# Design review: a nanobody against a SufE family protein

The starting design was a 116-residue nanobody (VHH), set against a mostly helical surface of a SufE family protein from Candidatus Karelsulcia muelleri. All structures and effects on binding described here came from prediction, and none was measured.

Target sequence: MNSHSLIHREKQILHIFSTLKSKKNISKYLIYVGKKINYSPFFLNKNNLLSGCQTKIWLFFFYKKKYLFILSYSDSIIIRALTFFLTKIYSNNLPLNIINYSSVLLKNKILKSFFSNQKNNALQIIINRIRYQAVKSLI

Starting nanobody: QVQLVESGGGLVQPRGSLRLSCAASGFTVADALTSWYRQAPGKEREMVSTILPGDNTTNYSDSVKGRFTISRDNAKNTVYLHMNSLKPEDTAVYYCNATLMLNGPWGQGTQVTVSS

Modelled complex:
Amino acid sequence: MNSHSLIHREKQILHIFSTLKSKKNISKYLIYVGKKINYSPFFLNKNNLLSGCQTKIWLFFFYKKKYLFILSYSDSIIIRALTFFLTKIYSNNLPLNIINYSSVLLKNKILKSFFSNQKNNALQIIINRIRYQAVKSLI
Amino acid sequence: QVQLVESGGGLVQPRGSLRLSCAASGFTVADALTSWYRQAPGKEREMVSTILPGDNTTNYSDSVKGRFTISRDNAKNTVYLHMNSLKPEDTAVYYCNATLMLNGPWGQGTQVTVSS
């Protein structure tokens, strides 16, 4: 697990999208992935709900032996899958590694287009919330 | 334990045809994003074709479009690459890869040789 850097995880995800090539194919895959994501209603409470997003996004954080673990959900199938991929880059990592990582998914034009109808940049909001959690564990 | 095994490679004449098979065990291949790659000696591995889980949407590299067809047989838990109008430049080791949401297994490869 510690041999799997955040950059390696992100490159794996970007490679998947590169094999799909088009926004249409990426959308189909995201819908398929999002439909496969299951969570207990236990996670779907107000305290886990991310503020500032039009789409409902839940993030749940817990620690095992100083590693931060992240679970996510959304009521939008496409956003659910994107949030899942994003959290898998960061989850099961030391907080210091999370704080020091700068994701390139935020700059991907195709992925950004899935949030184009959002009032706020949901990807940036998710990353900021993850970093906030990691900073909190170091204080 | 998840596994992919390729088969069906061989020596073929130009303009000939081959069918490669990628048999999955330990998981349902219909749930995976399955891709064929190839690697010729001294060259980088390149994506050839991909089939999406769900509705069977397919995608092809420009070099094989119109000549190769990817398909999936769910009953046999197998993905195929039907190669037609083969050219010497199609000579390579062909690999399949399955992605189960984030990652998944690679096959060992099968050699395709198109004699000039």

Numbering is sequential along each chain and follows no antibody scheme. In the binder's CDR1, Asp31 hydrogen-bonded to target Tyr32 through both backbone and side chain and formed a salt bridge with target Lys36, while Leu33 rested on target Leu20 and Tyr29. Framework Tyr37 lay against target His15 and hydrogen-bonded to it.

In CDR2, Leu52 met target Leu20 and Asn25, Pro53 sat against target Tyr29 and Tyr32, Asp55 and Thr57 held target Lys28, and Asn59 reached target Thr19 and Lys21. In CDR3, Thr99 covered target Ile16, while Met101 and Leu102 lay on the patch around target Phe84.

Each trial was built on the best design up to that point, called the parent sequence, and compared with it.

## Trial 1: Gly54→Asp/Thr57→Ile/Thr99→Val

The substitution set Gly54→Asp/Thr57→Ile/Thr99→Val was predicted to fall far below the parent sequence. No reliable pose emerged. Binder Gly54 had grazed target Tyr32, Thr57 had hydrogen-bonded to target Lys28, and Thr99 had covered target Ile16. Isoleucine cannot make that hydrogen bond, a plausible cost, but the mutations were not separated.

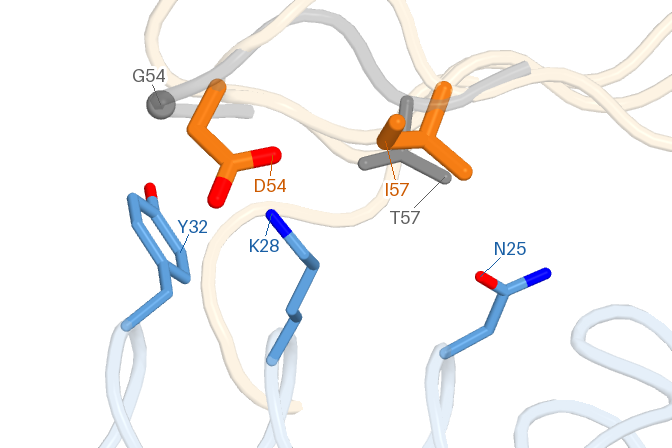
Thr57→Ile and Gly54→Asp near target Asn25, Lys28 and Tyr32, with old side chains gray, new ones orange and target residues blue. In every panel, a dashed line is a polar contact in that particular model; some don't hold up in repeat predictions, and the text doesn't count them.

## Trial 2: Asn59→Phe

By the model's reckoning, Asn59→Phe made a much weaker binder than the parent sequence. The asparagine had hydrogen-bonded to the backbone of target Thr19 and leaned on target Lys21, whereas the ring lay against target Thr19, Leu20 and Asn25. Binder Tyr37 gained a hydrogen bond to target Thr19, and binder Leu102 lost target Phe84. This mix of gains and losses did not clearly explain so large a drop.

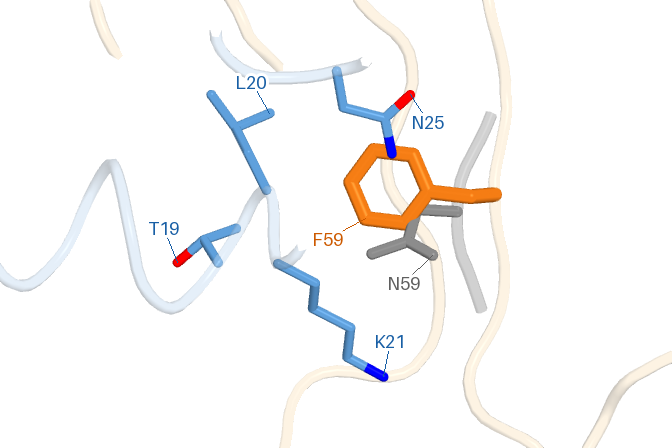
Asn59→Phe beside target Thr19, Leu20, Lys21 and Asn25.

## Trial 3: Pro53→Leu/Asn59→Tyr/Thr99→Glu

The Pro53→Leu/Asn59→Tyr/Thr99→Glu variant was expected to bind far worse, and the model could not place it with confidence. It gave up the rigid proline against target Tyr29 and Tyr32 and the asparagine bonded to target Thr19. It also put a charge where binder Thr99 had met the nonpolar target Ile16. Any of these could have contributed.

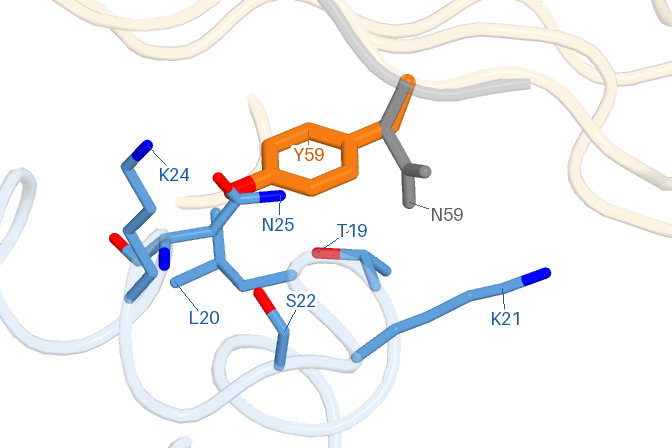
Asn59→Tyr, laid onto the earlier design's pose, near target Thr19, Leu20, Lys21 and Asn25.

## Trial 4: Gly54→Asp/Thr99→Val/Met101→Gly

Carrying Gly54→Asp/Thr99→Val/Met101→Gly, the binder badly underperformed the parent sequence in predicted binding. Binder Asp54 only brushed target Lys28 and Tyr32, and Val99 kept the contact with target Ile16.

Binder Met101 had packed against target Phe84 and made a backbone hydrogen bond to target Tyr29, but glycine barely reached either. Neighbouring Leu102 also lost target Phe84, while picking up target Arg9. Removing the methionine may have unseated CDR3, although that mutation was not tested alone.

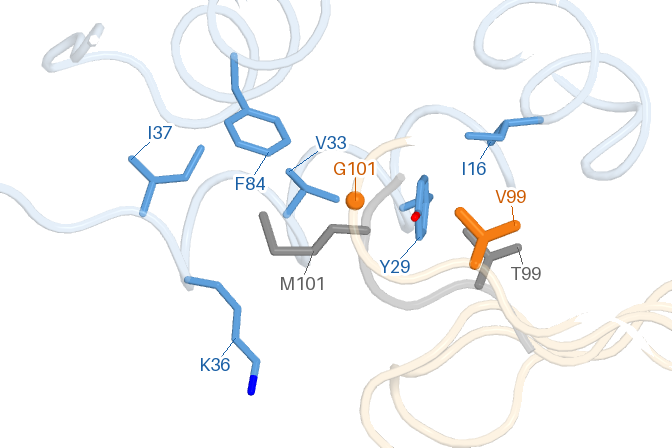
Met101→Gly and Thr99→Val near target Ile16, Tyr29, Val33 and Phe84.

## Trial 5: Asp31→Ser/Leu52→Asn/Thr57→Tyr

The set Asp31→Ser/Leu52→Asn/Thr57→Tyr stood far behind the parent sequence in the prediction. Its pose was uncertain. Serine lacked the charge that had paired with target Lys36, asparagine replaced a nonpolar contact with target Leu20, and a bulky ring replaced the small hydrogen-bond partner of target Lys28. Their shares of the loss were unknown.

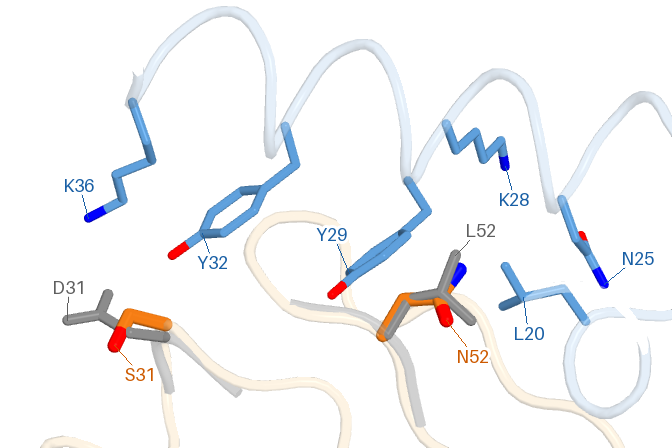
Leu52→Asn and Asp31→Ser, laid onto the earlier design's pose, near target Leu20, Asn25, Tyr32 and Lys36.

## Trial 6: Thr57→Gln

The model judged Thr57→Gln a much weaker binder than the parent sequence. It found no dependable pose. Glutamine can accept a hydrogen bond, as the threonine had from target Lys28, but it is longer and more flexible. Polarity alone was apparently not enough, and the position may need a short side chain with a well-placed hydroxyl.

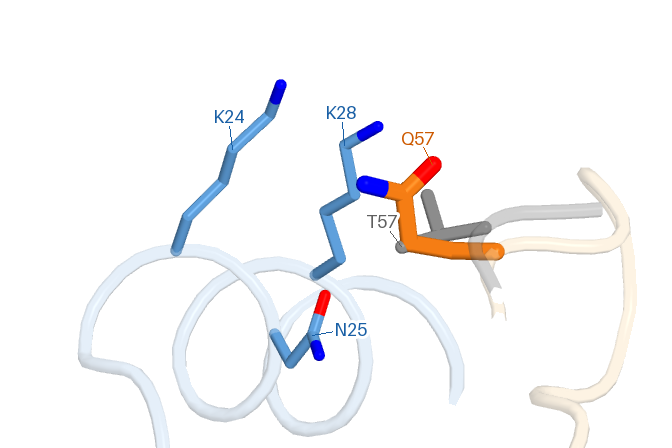
Thr57→Gln beside target Lys24, Asn25 and Lys28.

## Trial 7: Leu102→Tyr

The Leu102→Tyr variant was predicted to bind better, and it became the parent sequence. The leucine had contacted target Ile13, Phe84, Phe85 and Lys88. Tyrosine let go of Ile13 and kept the rest, so the gain probably came from a better fit. A broad aromatic ring suits phenylalanine neighbours and can lie along a lysine's aliphatic stem, while its hydroxyl tolerates solvent.

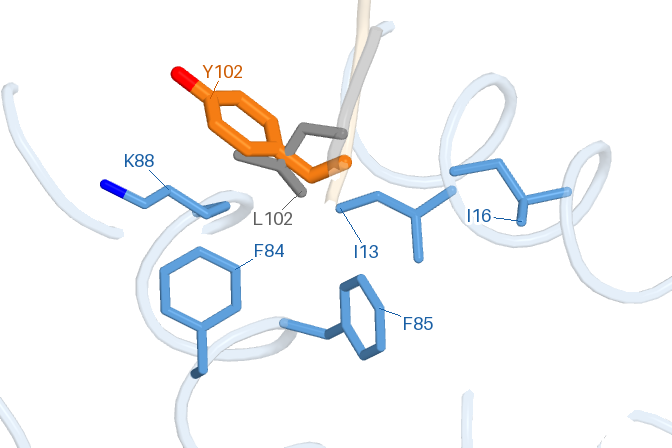
Leu102→Tyr among target Ile13, Ile16, Phe84, Phe85 and Lys88.

## Trial 8: Leu52→Phe/Asp55→Lys/Tyr102→Ser

With Leu52→Phe/Asp55→Lys/Tyr102→Ser, the binder fell far short of the parent sequence in modelled binding. No trustworthy pose was found. Binder Asp55 had formed a salt bridge with target Lys28, which a lysine would be expected to repel. Serine removed the ring from target Phe84 and Phe85, and phenylalanine added bulk by target Leu20 and Asn25. Each was a possible cause.

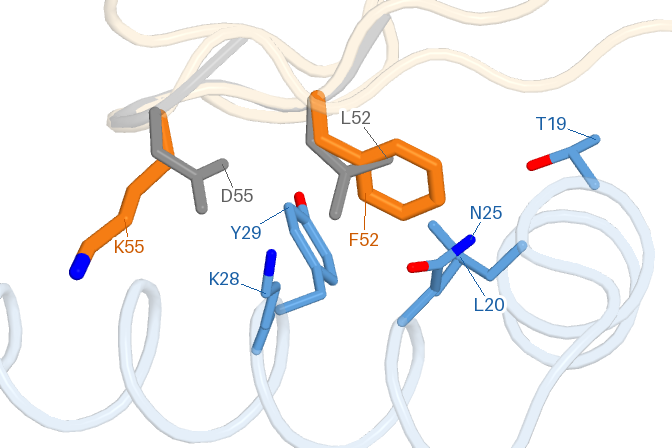
Leu52→Phe and Asp55→Lys, laid onto the earlier design's pose, near target Leu20, Asn25 and Lys28.

## Trial 9: Leu52→Val

The single substitution Leu52→Val was predicted to rank far below the parent sequence. The complex could not be modelled confidently. Valine is nonpolar too, but it is shorter and branches next to the backbone, so it may not have filled the space by target Leu20 and Asn25. Shape seemed to matter here as well as hydrophobicity.

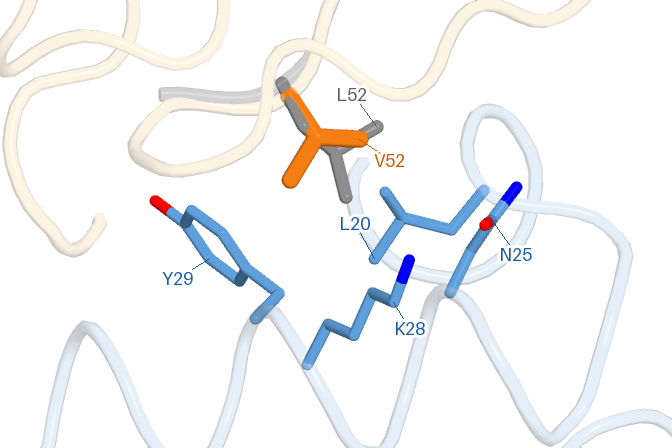
Leu52→Val near target Leu20, Asn25, Lys28 and Tyr29.

## Trial 10: Thr50→Gly

According to the model, Thr50→Gly gave a much weaker binder. The threonine had only skimmed target Thr19, and glycine made no consistent contact. Elsewhere, binder Asp31 lost its side-chain hydrogen bond to target Tyr32 and binder Leu52 lost target Asn25, though binder Tyr37 gained a bond to target Thr19. Glycine may have loosened the strand leading into CDR2, which would explain how a residue with so little contact mattered.

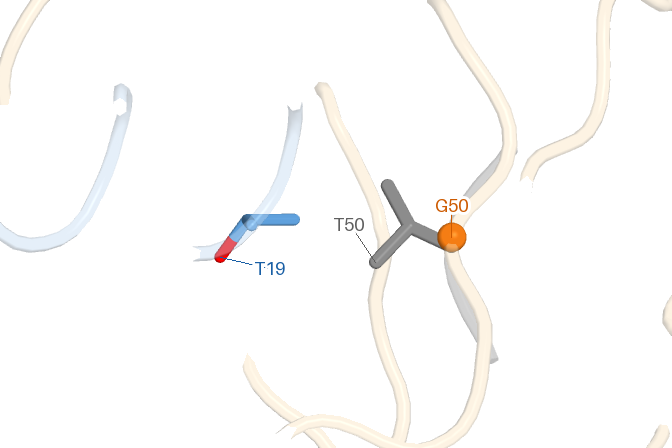
Thr50→Gly beside target Thr19.

## Trial 11: Thr50→Lys/Leu52→Phe/Pro53→Leu

The Thr50→Lys/Leu52→Phe/Pro53→Leu variant was expected to bind far worse than the parent sequence. Its placement was unreliable. All three new side chains were larger, at positions that had faced target Thr19, Leu20 and the Tyr29 and Tyr32 pair, respectively. Crowding was a reasonable guess, but could not be traced to one mutation.

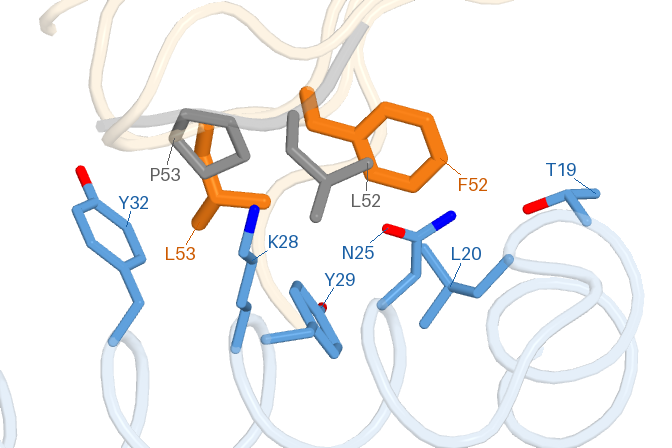
Leu52→Phe and Pro53→Leu near target Leu20, Asn25, Tyr29 and Tyr32.

## Trial 12: Asp31→Glu

Carrying Asp31→Glu, the binder roughly matched the parent sequence in predicted binding, and the parent was retained. Glutamate kept the backbone hydrogen bond to target Tyr32 and the salt bridge with target Lys36, but lost the side-chain bond to Tyr32. That bond appeared dispensable in this setting.

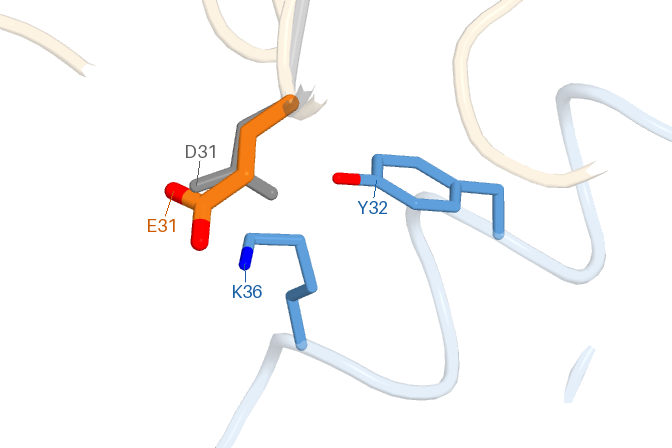
Asp31→Glu beside target Tyr32 and Lys36.

## Trial 13: Gly54→Val

The substitution Gly54→Val came out about level with the parent sequence in the prediction and was not carried forward. Valine packed against target Tyr32, which glycine had scarcely reached, while binder Asp31 lost its side-chain hydrogen bond to that tyrosine. The position had room for a small nonpolar group, but the added contact brought no evident benefit.

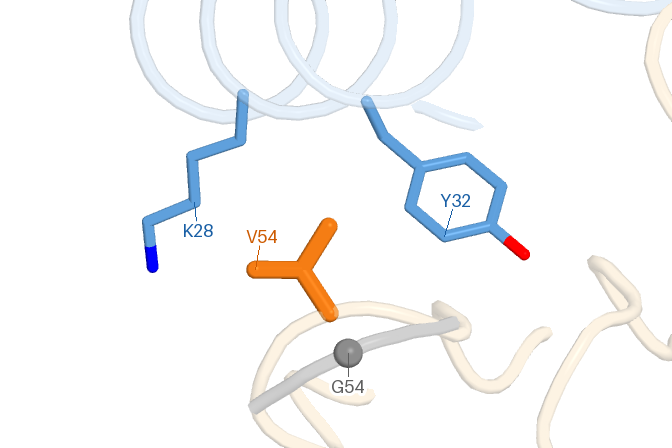
Gly54→Val near target Lys28 and Tyr32.

## Trial 14: Asp31→Glu/Asn59→Phe/Thr99→Val

By the model's estimate, Asp31→Glu/Asn59→Phe/Thr99→Val made a stronger binder, and it became the parent sequence. Binder Glu31 kept only the backbone hydrogen bond to target Tyr32, with no salt bridge. Phe59 traded the asparagine's contact with target Lys21 for packing against target Thr19, Leu20 and Asn25. Val99 stayed on target Ile16, a natural partner for a nonpolar side chain.

The surroundings shifted too. Binder Tyr37 moved its hydrogen bond from target His15 to Thr19, binder Asn97 bonded to His15, and binder Thr50 settled against Thr19. Binder Leu52 left target Leu20 and Asn25 and lay against target Lys28.

No mutation could take sole credit. Asp31→Glu had been neutral alone, Thr99→Val had appeared only in losing combinations, and Asn59→Phe had fared very poorly in the starting design. The ring's value apparently depended on its companion mutations, on binder Tyr102, or on both.

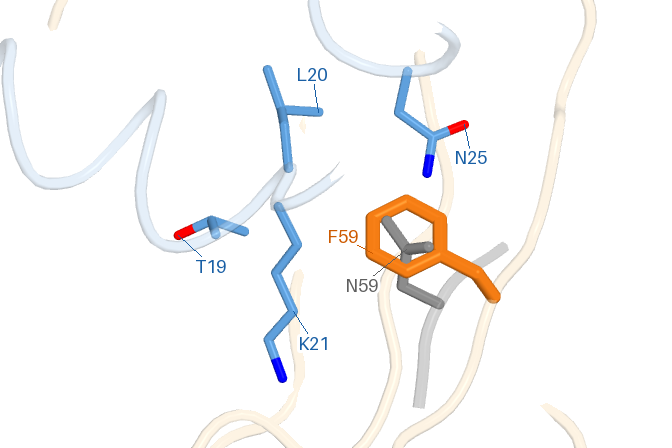
Asn59→Phe with target Thr19, Leu20, Lys21 and Asn25.

## Trial 15: Ser35→Lys/Leu52→Trp/Met101→Phe

The Ser35→Lys/Leu52→Trp/Met101→Phe variant was predicted to bind far worse. The model reached no settled pose. Binder Ser35 had lain just within reach of target Thr19, Leu52 against target Lys28, and Met101 among target Val33, Lys36 and Phe84. Every replacement added bulk, and a rigid ring may not follow a crevice as methionine can, but these effects were not isolated.

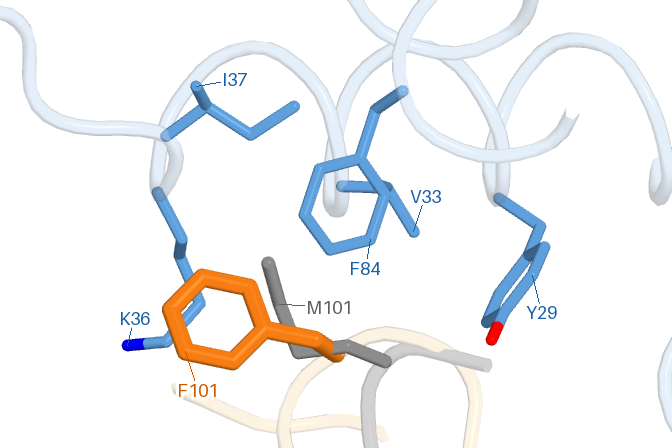
Met101→Phe among target Tyr29, Val33, Lys36, Ile37 and Phe84.

## Trial 16: Pro53→Gly/Asn97→Ala/Tyr102→Arg

With Pro53→Gly/Asn97→Ala/Tyr102→Arg, the binder greatly underperformed the parent sequence in computed binding. Its position on the target was doubtful. Glycine removed the ring against target Tyr29 and Tyr32, and alanine could not hydrogen-bond to target His15. Arginine put a positive charge where the tyrosine had met target Phe84, Phe85 and Lys88. Any or all may have hurt.

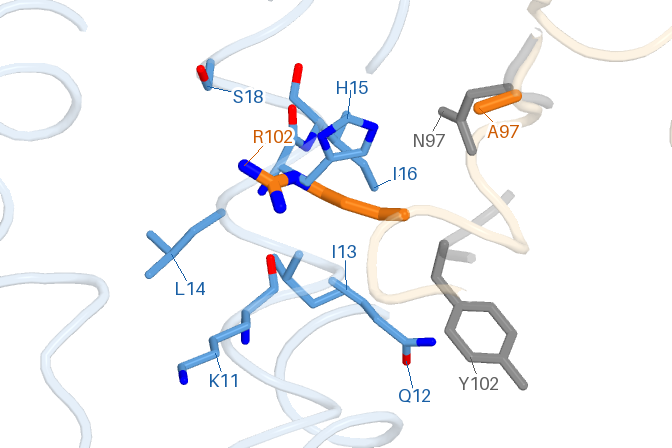
Tyr102→Arg and Asn97→Ala, laid onto the earlier design's pose, near target Gln12, Ile13, His15 and Ile16.

## Trial 17: Met101→Gln/Tyr102→Ile/Asn103→Pro

The set Met101→Gln/Tyr102→Ile/Asn103→Pro was predicted to trail the parent sequence by a wide margin. No convincing pose was obtained. Glutamine brought a polar amide toward target Val33 and Phe84, and isoleucine removed the aromatic ring beside target Phe85. Proline constrained the backbone where binder Asn103 had rested on target Gln12. The CDR3 tip may have lost both fit and shape.

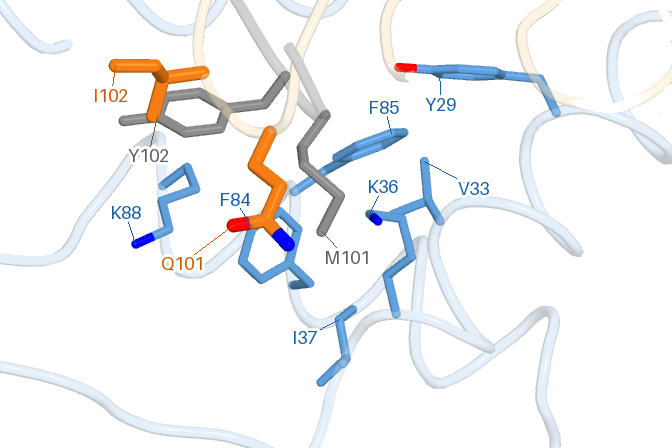
Met101→Gln and Tyr102→Ile, laid onto the earlier design's pose, near target Val33, Phe84, Phe85 and Lys88.

## The final design

The best design was that of trial 14, carrying Asp31→Glu/Asn59→Phe/Thr99→Val/Leu102→Tyr. It was predicted to bind far better than the starting design, with a confidently modelled interface.

Final nanobody: QVQLVESGGGLVQPRGSLRLSCAASGFTVAEALTSWYRQAPGKEREMVSTILPGDNTTFYSDSVKGRFTISRDNAKNTVYLHMNSLKPEDTAVYYCNAVLMYNGPWGQGTQVTVSS

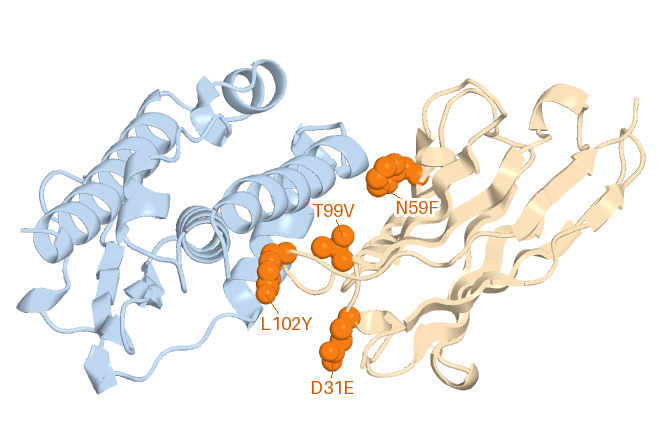
The final complex, with the target pale blue, the binder pale orange and side chains that differ from the start as orange spheres.

## What the predictions favored on this target

The predictions favored nonpolar and aromatic side chains in CDR3: Val99 on target Ile16, flexible Met101 among target Val33, Lys36 and Phe84, and Tyr102 against target Phe84, Phe85 and Lys88. Tyr102 was the only improvement isolated by a single mutation.

In CDR2, they favored keeping Leu52, Asp55 and Thr57 around target Lys28, supplying packing, a negative charge and a short hydrogen-bond partner. Compact Pro53 suited target Tyr29 and Tyr32, and Thr50 suited target Thr19. The evidence was direct for binder positions 50, 52 and 57, but came only from combinations for 53 and 55. Binder Phe59 covered target Thr19, Leu20 and Asn25, and was favored only alongside the other final mutations.

Binder position 31 accepted either acidic residue and kept its backbone bond to target Tyr32, while position 54 tolerated valine. Binder Tyr37 and Asn97 supplied hydrogen bonds to target Thr19 and His15, and binder Leu33 covered target Leu20 and Tyr29, though none of these was tested alone.

The predictions argued against trimming binder Thr50 or Leu52 and against lengthening Thr57. Less directly, they discouraged bulky rings at binder position 52, positive charges facing target Lys28 or Lys88, and small or strongly polar residues on the patch around target Phe84.